# A nanobody interface with a DUF3006 family protein

The target was a DUF3006 family protein from Halocatena.

Target sequence: MTEYRVSFDAIEDEVAKLILYKDGEFQEHLRYRIEELPDGAERNHLGGDFRPEFDDEGTITALHYDEELSERKREEAKEGVKRFKEKLEDS

Starting nanobody, numbered sequentially along the chain: QVQLQESGGGLVQAGGSLRLSCAASGRTFSIKTMGWFRQAPGTEREFVAAILRRFELTYYADSVKGRFTISIDKAKNTVYLQMNSLKPEDTAVYYCAASESGRFSLNYDYWGQGTQVTVSS

All structures and binding effects described here were predicted by computation, and none was measured.

## CDR2 and CDR3 against the strands and helix

Round 1 introduced R53->M/R54->Y into the binder's CDR2, and predicted binding was weaker. R53 had formed a salt bridge with target E12. R54, despite lying near the target's positive R5, had paired with target D9 and D49 and hydrogen-bonded to the backbone of G47 and G48. The variant could not be placed reliably on the target. Neither new side chain carries a charge, so the loop had probably lost its match to this acidic patch. The starting design remained the parent sequence.

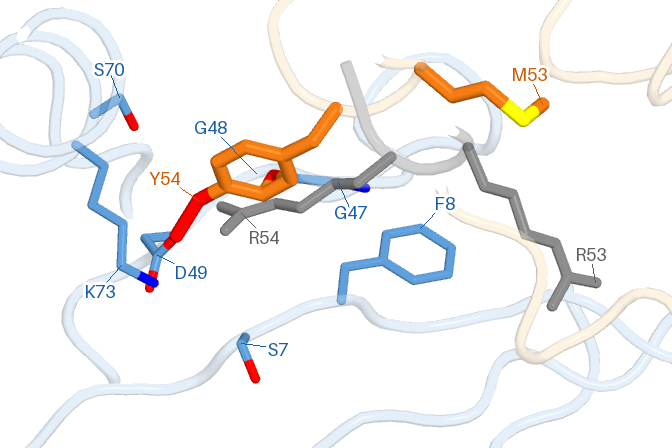
R54->Y and R53->M near target S7, G47, G48 and D49, with old side chains in gray, new ones in orange and target residues in blue. Dashes in these pictures mark polar contacts in a single prediction; the discussion ignores those that don't recur across predictions.

With Y59->A/R103->H in round 2, predicted binding was stronger. In CDR2, Y59 had rested against V81, F84, K85 and L88 of the target helix. The small alanine kept F84 and K85, while binder framework residue F47 picked up L88. In CDR3, R103 had sat near target R83, whereas histidine made no persistent contact. Less repulsion or an easier fit against the helix could explain the gain, even though binder D62 now approached the like-charged target E89. Both mutations were carried forward.

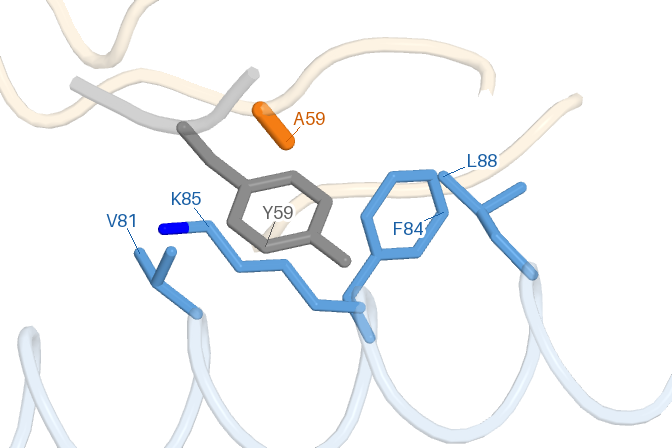
Y59->A beside target V81, F84, K85 and L88.

Round 3 combined R53->W/R54->F/T58->S/L106->P and gave much weaker predicted binding. The aromatic rings replaced arginines that had bridged to target E12 and D49. T58 in CDR2 had only grazed target V81 and K85, while L106 in CDR3 had leaned on target F84. No dependable model of the complex emerged. Charge loss was again a likely cause, although proline may also have distorted CDR3, and the mutations were dropped.

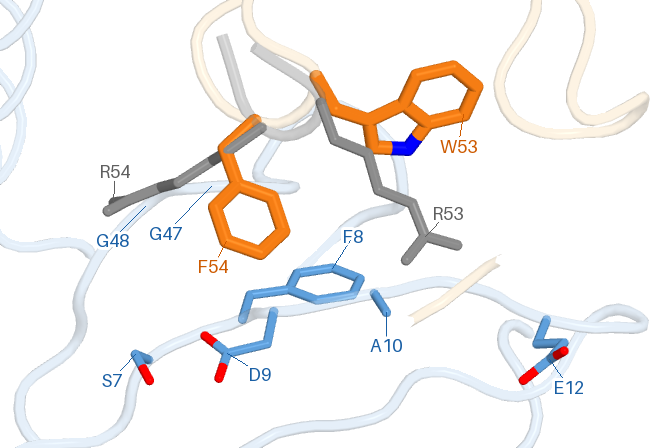
R54->F and R53->W with target D9, E12, G47 and G48.

The pair F29->L/R54->W, in round 4, made predicted binding much weaker and was discarded. F29 in CDR1 had lain against target K17, H29 and R31, a surface that leucine might cover less fully. Tryptophan at binder position 54 could offer bulk but no salt bridge to target D49. The variant's position on the target was uncertain, so both explanations rested on the old contacts.

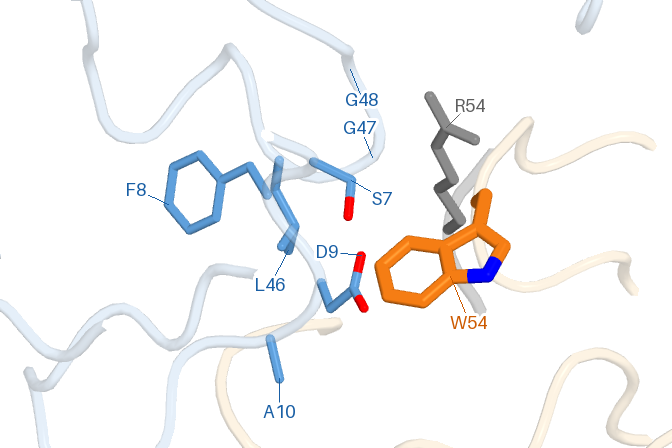
R54->W with target S7, D9, L46, G47 and G48.

Round 5 tested F29->V/R54->H/T58->F, for which predicted binding was much weaker. Valine shortened the CDR1 side chain that had met target K17, H29 and R31, and phenylalanine added bulk at the margin of the target helix. Histidine is shorter than arginine and mostly neutral, so it was probably a poor partner for target D49. No trustworthy binding geometry was found, and the parent sequence stayed as it was.

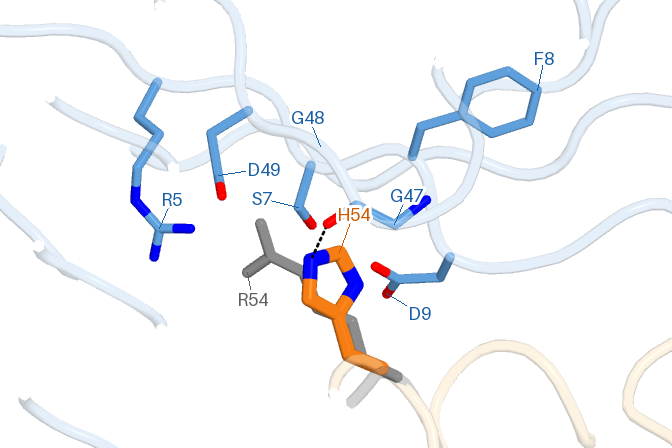
R54->H with target R5, D9, G47 and D49.

In round 6, R54->K/F55->W led to stronger predicted binding. Lysine retained the salt bridge to target D49 and the contact with G47, and it still lay near R5. It exchanged arginine's hydrogen bonds to the target backbone for one to S7. Next to it in CDR2, W55 covered target K73, R74 and A77 as phenylalanine had, and added a backbone hydrogen bond to R74. Binder K76 also reached target L46. Keeping the positive charge while laying a broader ring on the helix plausibly suited this site, though neither mutation was tested alone. Both entered the parent sequence.

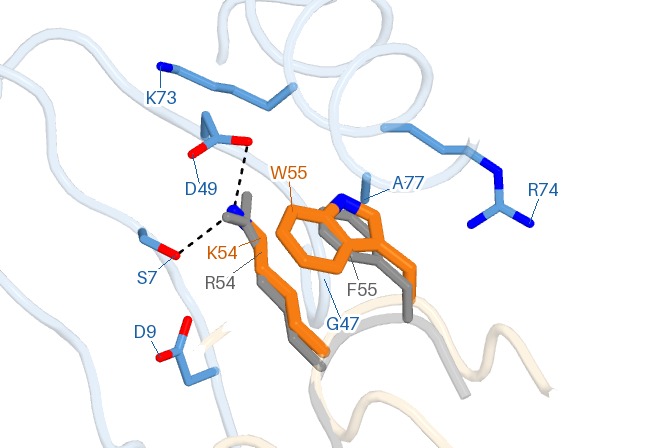
R54->K and F55->W with target S7, D49, K73, R74 and A77.

## CDR1 and the helix face around target V81 and F84

Round 7 brought K32->R/L57->M/F104->P, and predicted binding was about the same. In CDR2, M57 kept leucine's contacts with target A77, K78 and V81 and extended to R74. In CDR3, proline met target V81 and F84 as phenylalanine had, and binder L52 gained V81. On the other hand, the CDR1 hydrogen bond from K32 to target Y21 faded to a glancing contact, binder W55 lost its backbone hydrogen bond, and binder K76 left target L46. Gains and losses may have cancelled, and the mutations were not kept.

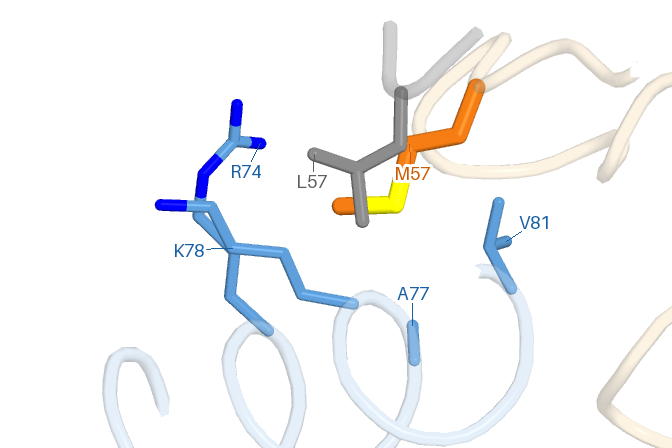
L57->M beside target R74, A77, K78 and V81.

After T28->Y/S30->D/K54->Y in round 8, predicted binding was much weaker. In CDR1, Y28 lost threonine's hydrogen bond to target E12, and D30 only brushed target D9. Y54 gave up the bonds to target S7 and D49, settling against H45 through G48 and hydrogen-bonding to Y65. The whole nanobody shifted, separating its F29 from target H29 and R31 and breaking the bond from its K32 to target Y21. The tyrosine's new contacts apparently could not replace a charged anchor, although the CDR1 mutations may have shared the blame. The parent sequence was retained.

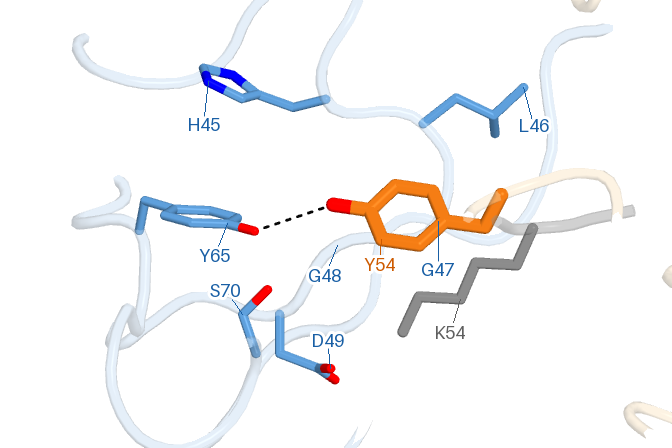
K54->Y with target H45, L46, G47, G48, D49 and Y65.

S30->Q/F104->Y followed in round 9, with weaker predicted binding. Where serine had scarcely reached target H29, glutamine lay against it and formed a hydrogen bond. Y104 still met target V81 and F84, while binder K76 lost target L46. These contacts did not readily explain the decline, although a hydroxyl might be unwelcome on that nonpolar patch. Neither mutation was adopted.

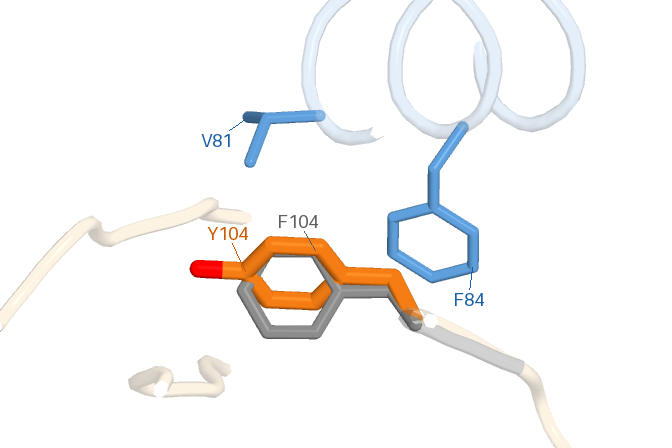
F104->Y beside target V81 and F84.

Round 10 applied L52->V/K54->R/T58->L/S105->R, and predicted binding became much weaker. Binder L52, T58 and S105 had all skirted the target helix, near A77, V81, F84 or K85, and the variant had no well-defined placement. Arginine at binder position 54 had paired with target D49 in earlier designs, so its return seemed unlikely to explain the whole loss. Altered shape or extra positive charge beside a helix rich in lysine and arginine may have contributed. The set was rejected.

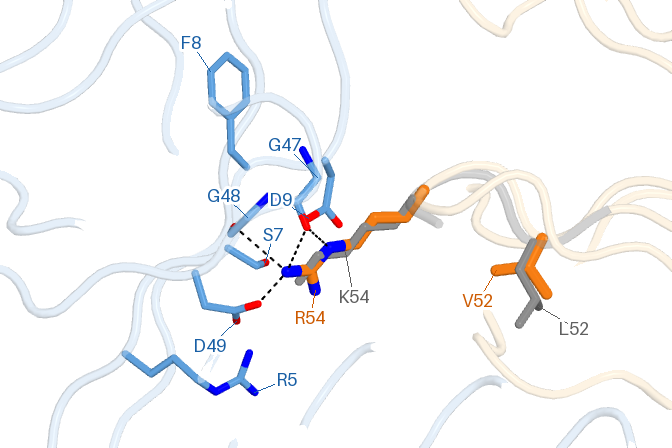
K54->R and L52->V, shown with target R5, S7, D9 and D49.

For G26->Y/S30->D/L57->M/F104->P, in round 11, predicted binding was stronger. In CDR1, Y26 made only light contact with target H29, but D30 hydrogen-bonded to target Y21 and nestled against Y21 and F26. Binder F29 traded its packing with target H29 and R31 for a backbone hydrogen bond to H29, and binder K32 lost its hydrogen bond to target Y21. On the target helix, M57 preserved the contacts with A77, K78 and V81, P104 preserved those with V81 and F84, and binder L52 closed in on A77 and V81.

Because M57 and P104 had brought no net gain alongside R32 in round 7, the rearranged CDR1 was a plausible source of the improvement, though the comparison did not isolate it. Aspartate had not made this bond to target Y21 in the shifted complex of round 8, which suggested that its value depended on the rest of the interface. All four mutations joined the parent sequence.

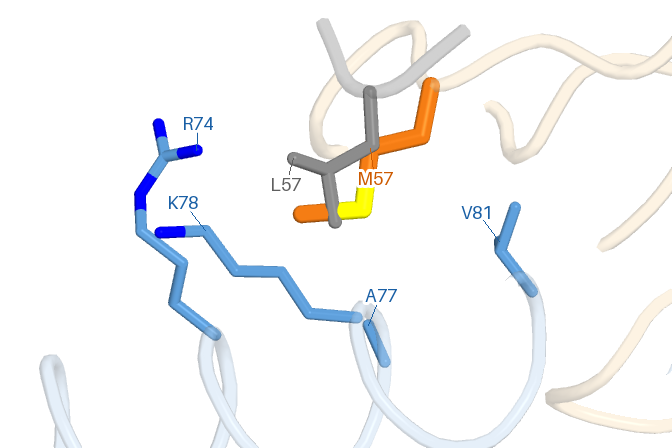
L57->M with the target helix residues R74, A77, K78 and V81.

Round 12 made the mutations D30->F/M57->D/P104->Y, which left predicted binding much weaker. Phenylalanine could not reproduce the aspartate's hydrogen bond to target Y21. D57 put a charge where methionine had covered target A77, K78 and V81, and burying a carboxylate there would probably be costly despite the nearby lysine. Y104 recalled round 9, when it had also accompanied a decline. With no reliable structure to separate these effects, the cause stayed open, and the parent sequence stood.

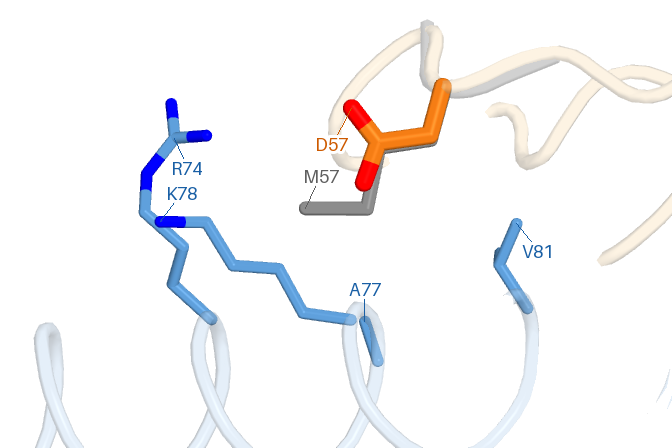
M57->D laid onto the parent's pose, with target R74, A77, K78 and V81.

## Loop charges and the surface around target Y21

In round 13, T28->N/R53->N/N107->D yielded stronger predicted binding. N28 in CDR1 stayed at the periphery, brushing target H29 as well as F26. R53, by then paired with target D9, gave way to an asparagine with no lasting contact, and position 107 in CDR3 had no regular partner before or after. Binder K54 gained contact with target D9. The contacts explained the improvement poorly, but all the same it showed that the salt bridge from position 53 was dispensable in this setting. That pointed toward position 54 as the more likely source of trouble in rounds 1 and 3. The variant became the parent sequence.

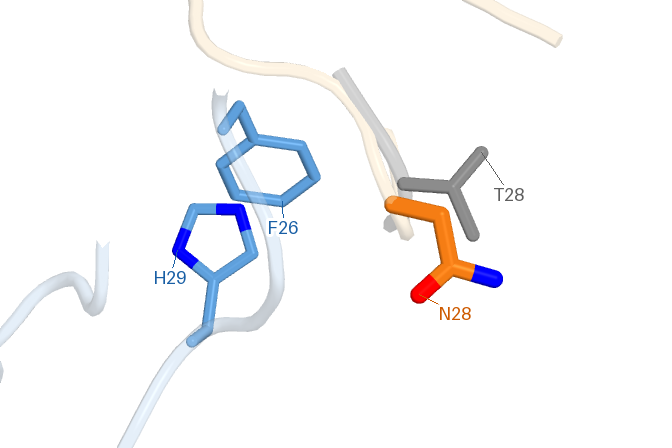
T28->N near target F26 and H29.

D30->I/T58->K/A59->R/L106->S made up round 14, and predicted binding was much weaker. Isoleucine removed the group that had hydrogen-bonded to target Y21. K58 and R59 put positive charges at positions that had neighbored target K85, and serine took away the leucine resting on target F84. Any of these could have hurt, but the complex was too uncertain to say which, and none was retained.

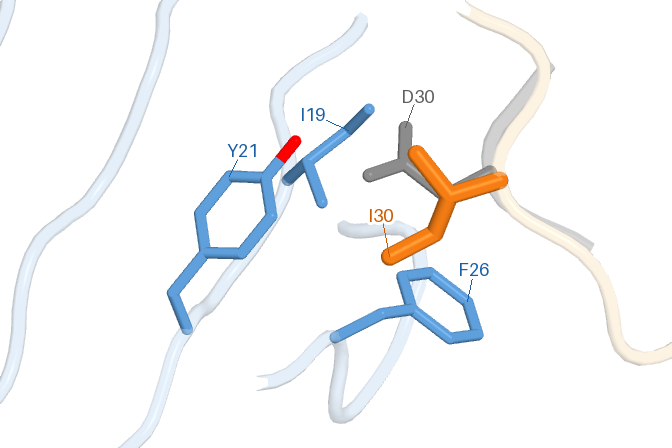
D30->I superimposed on the parent's pose, with target I19, Y21 and F26.

Round 15 altered CDR1 through F29->M/D30->R, with much weaker predicted binding as the result. M29 lay against target K17 and I19 and lacked the backbone hydrogen bond to H29. R30 met target F26 and H29 but no longer bonded to Y21. Further away, binder K32 lost target Y21, K54 lost target D9, and framework A75 lost a backbone hydrogen bond to target K17. New packing seemingly did not make up for the lost polar contacts, and the parent sequence was kept.

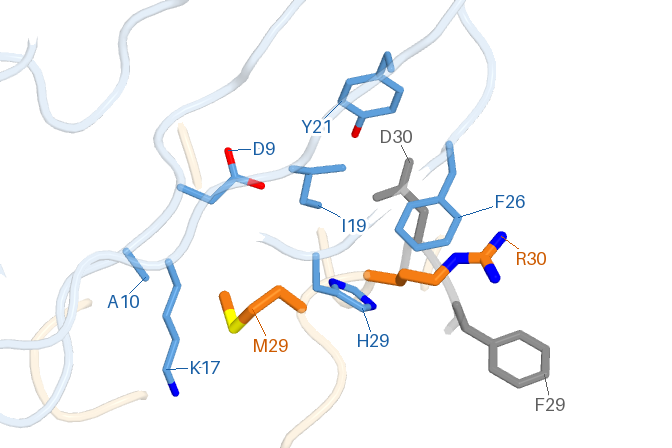
D30->R and F29->M with target K17, I19, Y21, F26 and H29.

With K54->S/S105->V in round 16, predicted binding turned much weaker. Lysine had engaged target S7, D9, G47 and D49, whereas S105 in CDR3 had merely skimmed target F84. The variant found no convincing placement. A short, neutral serine could not replace the salt bridge, which was the likelier explanation, although an effect of valine was not excluded. Both mutations were set aside.

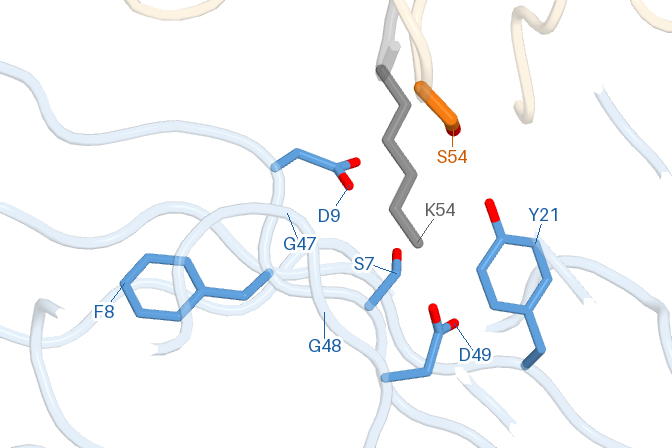
K54->S with target S7, D9, G47 and D49.

Round 17 examined N28->D/F29->L/S105->Y, and predicted binding was weaker. The mutated residues behaved much as before: D28 grazed target F26 and H29, L29 kept the backbone hydrogen bond to target H29, and Y105 remained at the edge of target F84. Binder D30, however, lost its packing against target Y21, met I19 and came close to the like-charged D9. The penalty may therefore have come indirectly, through a displaced neighbor. The parent sequence did not change.

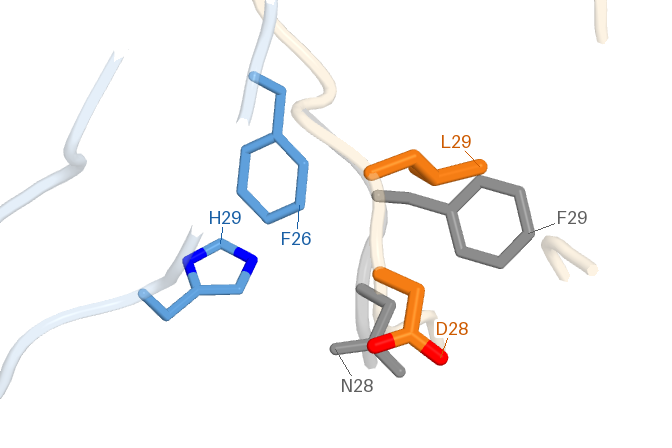
F29->L and N28->D near target F26 and H29.

## The interface as a whole

The best design was the one from round 13, which accumulated the mutations of rounds 2, 6, 11 and 13. Its predicted binding was much stronger than that of the starting nanobody, and its interface was modelled with confidence.

Final sequence: QVQLQESGGGLVQAGGSLRLSCAASYRNFDIKTMGWFRQAPGTEREFVAAILNKWEMTAYADSVKGRFTISIDKAKNTVYLQMNSLKPEDTAVYYCAASESGHPSLDYDYWGQGTQVTVSS

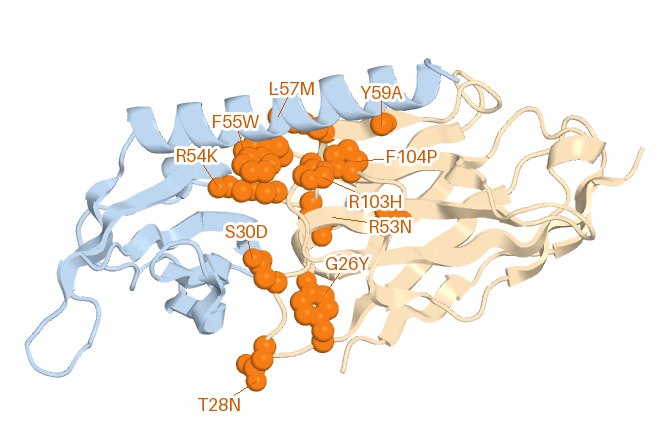
The final complex, with the target in pale blue, the binder in pale orange and side chains that differ from the start as orange spheres.

At the target's strands, the predictions favored a long, positive side chain at binder position 54, with lysine reaching target S7, D9 and D49. Every variant without that charge had weaker predicted binding, although each carried other mutations too. Position 53 could do without a charge. In CDR1, the favored arrangement had D30 hydrogen-bonded to target Y21, K32 alongside the same ring, and F29 making a backbone hydrogen bond to target H29. Framework K74 and A75 added hydrogen bonds to target D9 and K17.

Along the target helix from K73 to L88, the predictions favored mostly nonpolar binder side chains: an aromatic ring at 55, leucine or methionine at 57, a small alanine at 59 and proline or phenylalanine at 104, supported by F47, L52 and L106. They argued against neutral residues at 54, replacing D30 with a hydrophobic or positive residue, aspartate at 57, tyrosine at 104, and positive charges at 58, 59, 103 or 105 beside the basic helix. Since the mutations always came in groups, these preferences were best supported in the combinations tested.